# Designing an antibody against a glutaredoxin-like domain

The target is a glutaredoxin-like domain from Pseudomonadota: MKPKLTVLSREYCHLCHEMIAALQQLQGRFSFEVEVVDVDRHPALEAKWGDKVPVLLDGEIEICHYHLNVEALDARLARMK

The starting antibody Fv, numbered sequentially along each chain, is: VH: EVQLVESGGDLVKPGGSLKLSCAASGFDFKYFYMSWVRQTPDKRLEWVATIGYDGSDTYYPDSVKGRFTISRDNAKNTLYLQMSSLKSEDSAMYYCARLRNAHGNGIPYWGQGTLVTVSA VL: DIVMTQSPSSLTVTAGEKVTMSCTSSQSLLDSKYNKDILTWYQQKPGQPPKVLIYWASRRLSGVPDRFTGSGSGTDFTLTISSVQAEDLAVYYCQNASLDSPTFGGGTKLELK

Co-folded model of the target and the binder:
Amino acid sequence: MKPKLTVLSREYCHLCHEMIAALQQLQGRFSFEVEVVDVDRHPALEAKWGDKVPVLLDGEIEICHYHLNVEALDARLARMK
Amino acid sequence: EVQLVESGGDLVKPGGSLKLSCAASGFDFKYFYMSWVRQTPDKRLEWVATIGYDGSDTYYPDSVKGRFTISRDNAKNTLYLQMSSLKSEDSAMYYCARLRNAHGNGIPYWGQGTLVTVSA
Amino acid sequence: DIVMTQSPSSLTVTAGEKVTMSCTSSQSLLDSKYNKDILTWYQQKPGQPPKVLIYWASRRLSGVPDRFTGSGSGTDFTLTISSVQAEDLAVYYCQNASLDSPTFGGGTKLELK
């Protein structure tokens, strides 16, 4: 089963678009699925994460925020094998 | 917590110059667009300038274009507004403002302001 | 620049009454990339900087009471307070929240009897 990662995002967010695009490029090299969640539809997520979007999560664990950290992502995927 | 503290407001004569500063804390400054907004004595709000993350994006209304320059020092977490050729209509409370990390959401964070008075 | 016009300039009402105020723009505020009207409403209480109530014309910022409702689209927008409270004494501003040319309306002052 492929790991399923979450990107916390919001509409009209340039950094969010950049992180999502970078993740899509990496799906050709790494095996994972991505769910994009709009924090503005989830008050608890907005309160906790709103100023840090985009946030890449594995469950409740933050992999990175603002910019994709490929090294951190690779390390996290390796733990899931 | 987000804090924005403006300084540098003063009494100046028409044609004079002034540089405003805004010290930012409580957030990762370099990842947010920043603005200056002024409120004139009659309580009207006027946008003055906006600057993007690395300073390459700057925006001004025609009323200040060519006279005001917005800048930032991300190493010092400081926003600046250099004002020149000041006119009496530039008299206002100048607010440092942080945008949300998305465009079109308005300005959720404001400082307390610094007063600029342009008078002979 | 997009001109934002608010009416009325002031209102005097009794606590508990419904209040409606208008904001019009000289051009459509619909952002075609996101299909959203980029209209923001602010509340400014005496001695304080403005604070956001509503963005995208109708989306309440987290923590804003349900009695505040934004509506409208294109060039015509409305802020409604369903049951005015004493703490709602303020000036209300609308804003074209574009990145490159944001502009504010002249404000509507809300006073309580």

All structures and binding outcomes here are computed, and none is measured.

## Heavy Y to W at position 31

Problem: Is this change bad news for predicted binding?

Solution: Yes, it suffers badly. Heavy Y31, in CDR-H1, rests against target Y66 and H67. With tryptophan, the model cannot place the antibody reliably, perhaps because the larger ring does not fit. The starting design remains the parent sequence.

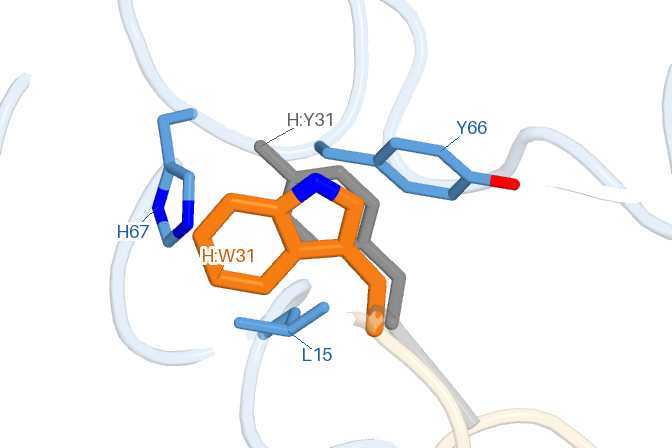
Heavy Y to W at position 31 is overlaid on the earlier pose near target L15, Y66 and H67, with the old side chain gray, the new orange and target residues blue. The close-ups each come from a single predicted structure, whose polar contacts are dashed; only those that persist from model to model count as bonds in the text.

## Light Y to H at position 34

Problem: What is the binding outcome of this change?

Solution: A predicted improvement. In CDR-L1, Y34 touches target Y12 and hydrogen-bonds to target H17. The smaller histidine keeps only the Y12 contact, so the contacts do not explain the gain. This candidate becomes the parent sequence.

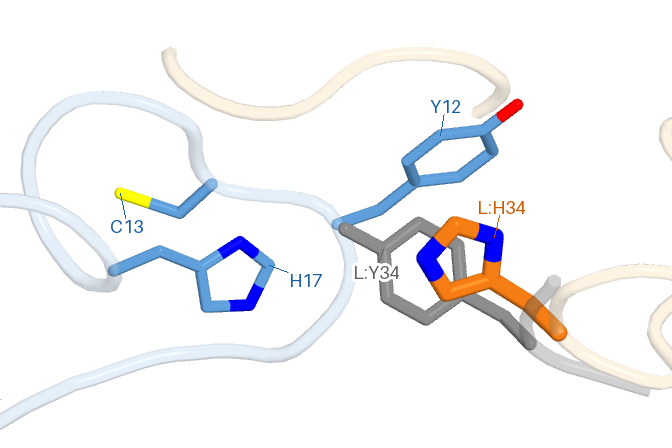
Light Y to H at position 34 appears with target Y12, C13 and H17.

## Heavy N to F at position 101 and A to E at 102

Problem: Would this candidate bind better or worse than the parent sequence?

Solution: Far worse, the model predicts. In CDR-H3, N101 hydrogen-bonds to target R10 and the G50 backbone, whereas phenylalanine can only lean on R10. Heavy E102 trades alanine's contacts with target R10 and Y12 for a hydrogen bond to the H14 backbone. Salt bridges to target D40 and E11 also vanish. Lost polar pairing may be the cost, and both changes are dropped.

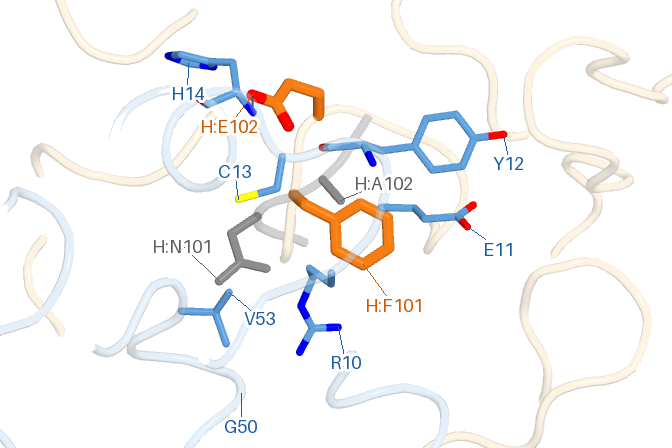
Heavy N to F at position 101 and A to E at 102 appear with target R10, Y12, H14 and G50.

## Heavy A to E at position 102, G to R at 104 and N to H at 105; light A to H at 97

Problem: If we introduce these changes, should we expect the binder to improve?

Solution: Yes, improvement is expected. Heavy E102 hydrogen-bonds to both the backbone and side chain of target H14. Heavy positions 104 and 105 previously make no lasting contact. Now R104 lies against target Y12, while H105 touches R10 and Y12 and hydrogen-bonds to the E11 and Y12 backbone. Light 97, in CDR-L3, stays uninvolved.

A fuller grip on this target loop plausibly outweighs two lost backbone hydrogen bonds, though no single change can be credited. All four enter the parent sequence.

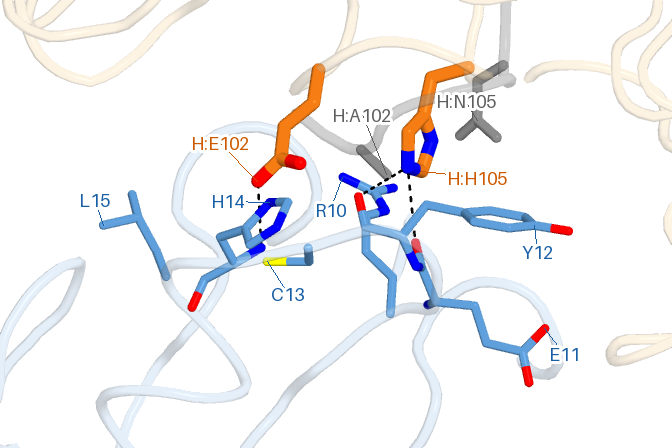
Heavy A to E at position 102 and N to H at 105 appear with target R10, E11, Y12 and H14.

## Light K to L at position 36 and D to N at 37

Problem: Does this candidate bind more tightly than the parent sequence?

Solution: No, about as tightly, by prediction. Light L36 touches target E11 and Y12 just as lysine does, suggesting that the charge is dispensable. Neither residue at light 37 engages the target, and heavy H105 loses its bond to the Y12 backbone. The parent sequence stands.

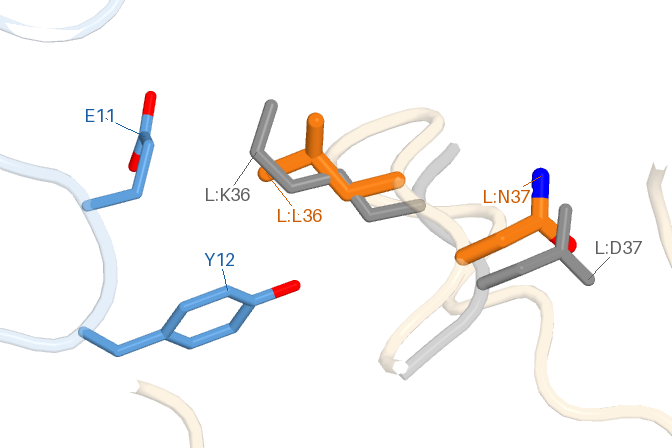
Light K to L at position 36 and D to N at 37 appear with target E11 and Y12.

## Heavy R to P at position 100, N to D at 101 and R to E at 104; light D to E at 31

Problem: If these were the only differences from the parent sequence, would binding remain the same?

Solution: No, predicted binding falls sharply, with no dependable arrangement of the complex. In the parent sequence, heavy R100 forms salt bridges with target D40 and E46, heavy N101 bonds to R10, and heavy R104 and light D31 hold Y12. Removing two positive charges and adding two negative ones probably suits this acid-rich surface poorly. None is kept.

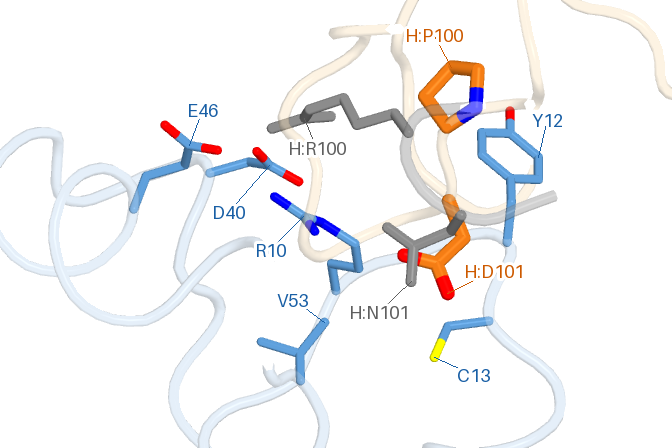
Heavy R to P at position 100 and N to D at 101 are overlaid on the earlier pose near target R10, D40 and E46.

## Heavy P to A at position 108; light K to L at 36

Problem: Is this pair bad news for binding?

Solution: No, good news: predicted binding rises. Light L36 preserves lysine's contacts with target E11 and Y12, and neither residue at heavy 108 engages the target. The heavy R100 bridge to target E46 and the heavy H105 bond to the Y12 backbone disappear, so contacts leave the gain unexplained. Removing proline might relax CDR-H3, but that change is not tested alone. Both join the parent sequence.

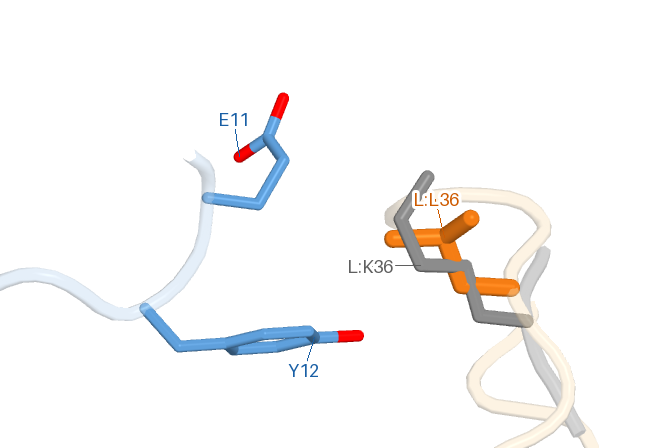
Light K to L at position 36 appears with target E11 and Y12.

## Light R to L at position 59

Problem: What does this change do to binding?

Solution: The model shows no meaningful shift. In CDR-L2, R59 hydrogen-bonds to the target D40 backbone but sits near the positive target R41. Leucine only grazes D40, so losing a bond and relieving repulsion may cancel out. The parent sequence keeps arginine.

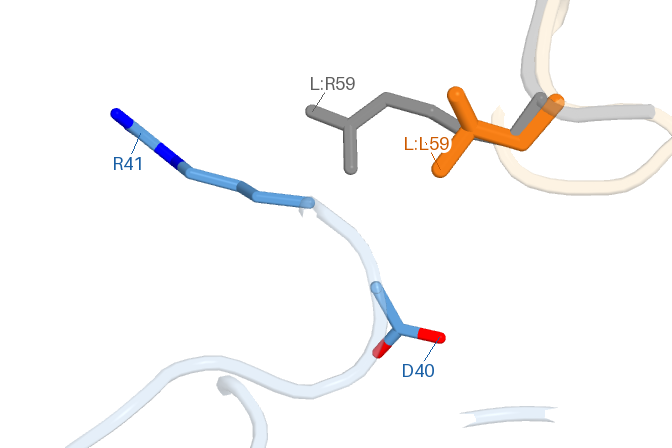
Light R to L at position 59 appears with target D40 and R41.

## Heavy F to Y at position 32

Problem: Would this candidate bind better or worse than the parent sequence?

Solution: Much worse, by prediction. Heavy F32 rests against target D51. Tyrosine gains hydrogen bonds to the D51 backbone and target Y66, but the light chain loses contacts with target E11, Y12 and A47. Accommodating the hydroxyl may disturb the fit elsewhere. Phenylalanine stays.

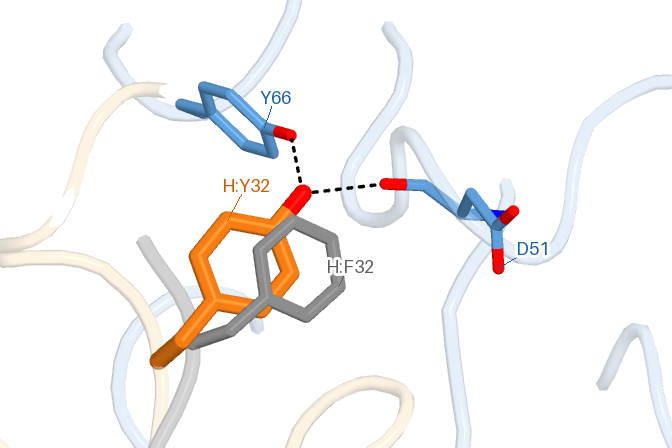
Heavy F to Y at position 32 appears with target D51 and Y66.

## Heavy R to Y at position 98, R to G at 100 and N to L at 101; light L to I at 61

Problem: Should we expect these changes to improve the binder?

Solution: No, expect a steep decline. The model finds no trustworthy complex. The heavy changes remove the side chains that bridge to target D51 and D40 and hydrogen-bond to R10, a likelier cause than replacing light L61, which only brushes target E46. All are discarded.

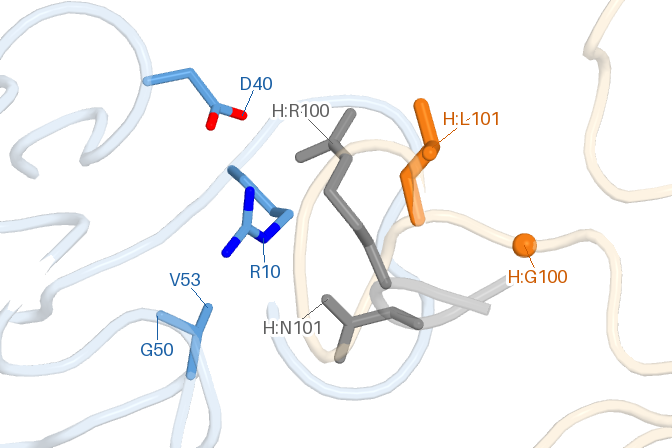
Heavy R to G at position 100 and N to L at 101 appear with target R10, D40, G50 and V53.

## Heavy R to V at position 104; light H to L at 34

Problem: Does this candidate bind more tightly than the parent sequence?

Solution: No, it is predicted to bind far less tightly. Both new side chains still touch target Y12, but leucine cannot make the hydrogen bond that light H34 now forms with target E11. The antibody settles differently, gaining salt bridges from heavy R100 but losing contacts with target H14, L15 and the E11 backbone. Hydrophobic contact alone seems insufficient here, and neither change is kept.

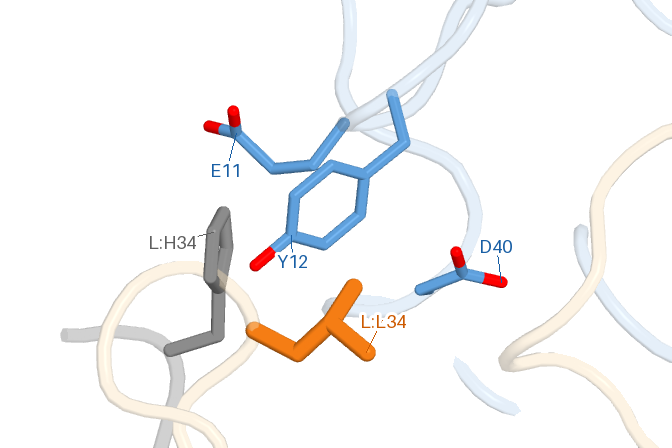
Light H to L at position 34 appears near target E11, Y12 and D40, with the old binder overlaid on the new pose.

## Heavy Y to G at position 53 and R to P at 98

Problem: With only these differences, would binding remain the same?

Solution: No, predicted binding drops greatly, and the antibody's placement becomes uncertain. Glycine removes the CDR-H2 ring that covers target L15. Proline removes the salt bridge to target D51 and may distort CDR-H3. Either could be responsible, and the parent sequence stands.

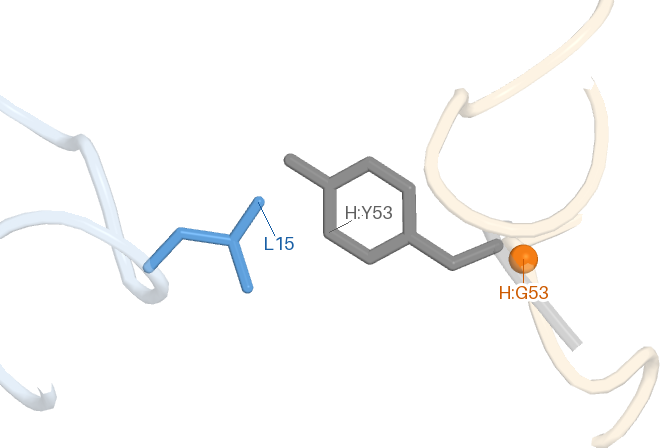
Heavy Y to G at position 53 is overlaid on the earlier pose near target L15.

## Heavy D to I at position 28 and Y to Q at 31

Problem: Are these changes bad news for binding?

Solution: Yes, predicted binding suffers heavily. Heavy I28 keeps aspartate's contact with target Y66 and adds L15. Heavy Q31 retains L15 and bonds to the target V53 backbone, but gives up Y66 and H67. The antibody repositions, and heavy F32 leaves target D51. The missing ring is a plausible cause, and both changes are dropped.

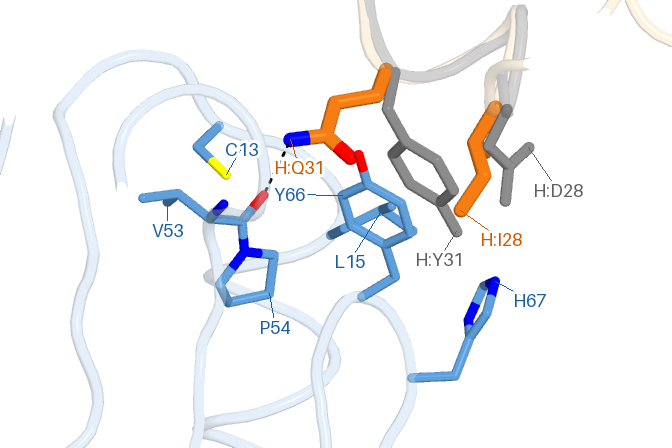
Heavy D to I at position 28 and Y to Q at 31 appear near target L15, V53, Y66 and H67, with the old binder overlaid on the new pose.

## Heavy Y to R at position 31

Problem: What is the binding outcome of this change?

Solution: A large predicted reduction. Arginine still touches target Y66 and H67, even hydrogen-bonding to H67, but loses L15. Together with the tryptophan and glutamine candidates, this suggests that the site needs tyrosine's particular size and shape. Tyrosine stays.

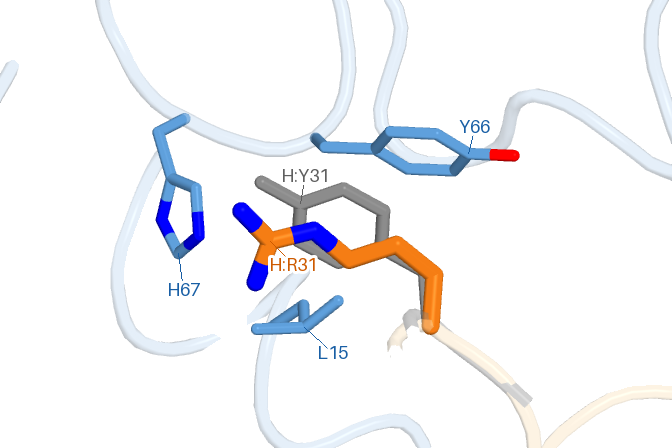
Heavy Y to R at position 31 appears with target L15, Y66 and H67.

## Heavy Y to W at position 53 and R to Y at 104; light Y to P at 55 and L to F at 61

Problem: Would this candidate bind better or worse than the parent sequence?

Solution: Worse, the model predicts. Heavy W53 contacts target H14 instead of L15, heavy Y104 keeps Y12, and light F61 meets E46 more fully. Proline at light framework position 55 loses tyrosine's hydrogen bond to target D40. Light W56 picks up a D40 bond, but light R59 loses one and light H34 releases E11. The losses apparently outweigh the gains, and none of the changes is kept.

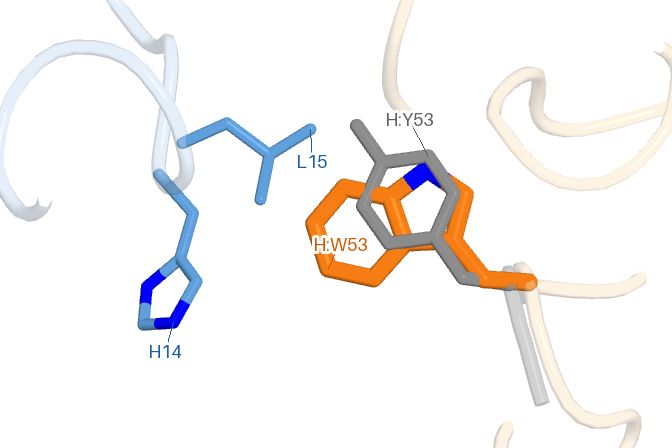
Heavy Y to W at position 53 appears with target H14 and L15.

## What this target wants

The best design, predicted to bind far better than the start, is: VH: EVQLVESGGDLVKPGGSLKLSCAASGFDFKYFYMSWVRQTPDKRLEWVATIGYDGSDTYYPDSVKGRFTISRDNAKNTLYLQMSSLKSEDSAMYYCARLRNEHRHGIAYWGQGTLVTVSA VL: DIVMTQSPSSLTVTAGEKVTMSCTSSQSLLDSKHNLDILTWYQQKPGQPPKVLIYWASRRLSGVPDRFTGSGSGTDFTLTISSVQAEDLAVYYCQNHSLDSPTFGGGTKLELK

It carries heavy E102, R104, H105 and A108 with light H34, L36 and H97.

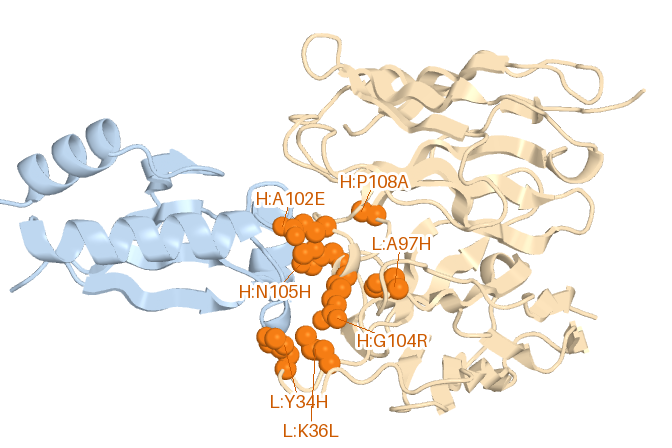
The final complex shows the target in pale blue, the binder in pale orange and side chains that differ from the start as orange spheres.

The predictions favor surrounding target Y12 with heavy R104 and H105 and light D31, H34 and L36, backed by hydrogen bonds from both histidines to E11. They favor arginines at heavy 98 and 100 for target D51 and D40, and polar partners at heavy 101 for R10, heavy 102 for H14 and light 55 for D40. Much of this evidence comes from grouped changes.

Single changes support tyrosine at heavy 31, against target L15, Y66 and H67, and phenylalanine at heavy 32, against D51. Light 36 and 59 tolerate leucine. The predictions argue against altering those two heavy-chain rings, stripping positive charge from CDR-H3, or replacing heavy N101 and light H34 with hydrophobic side chains.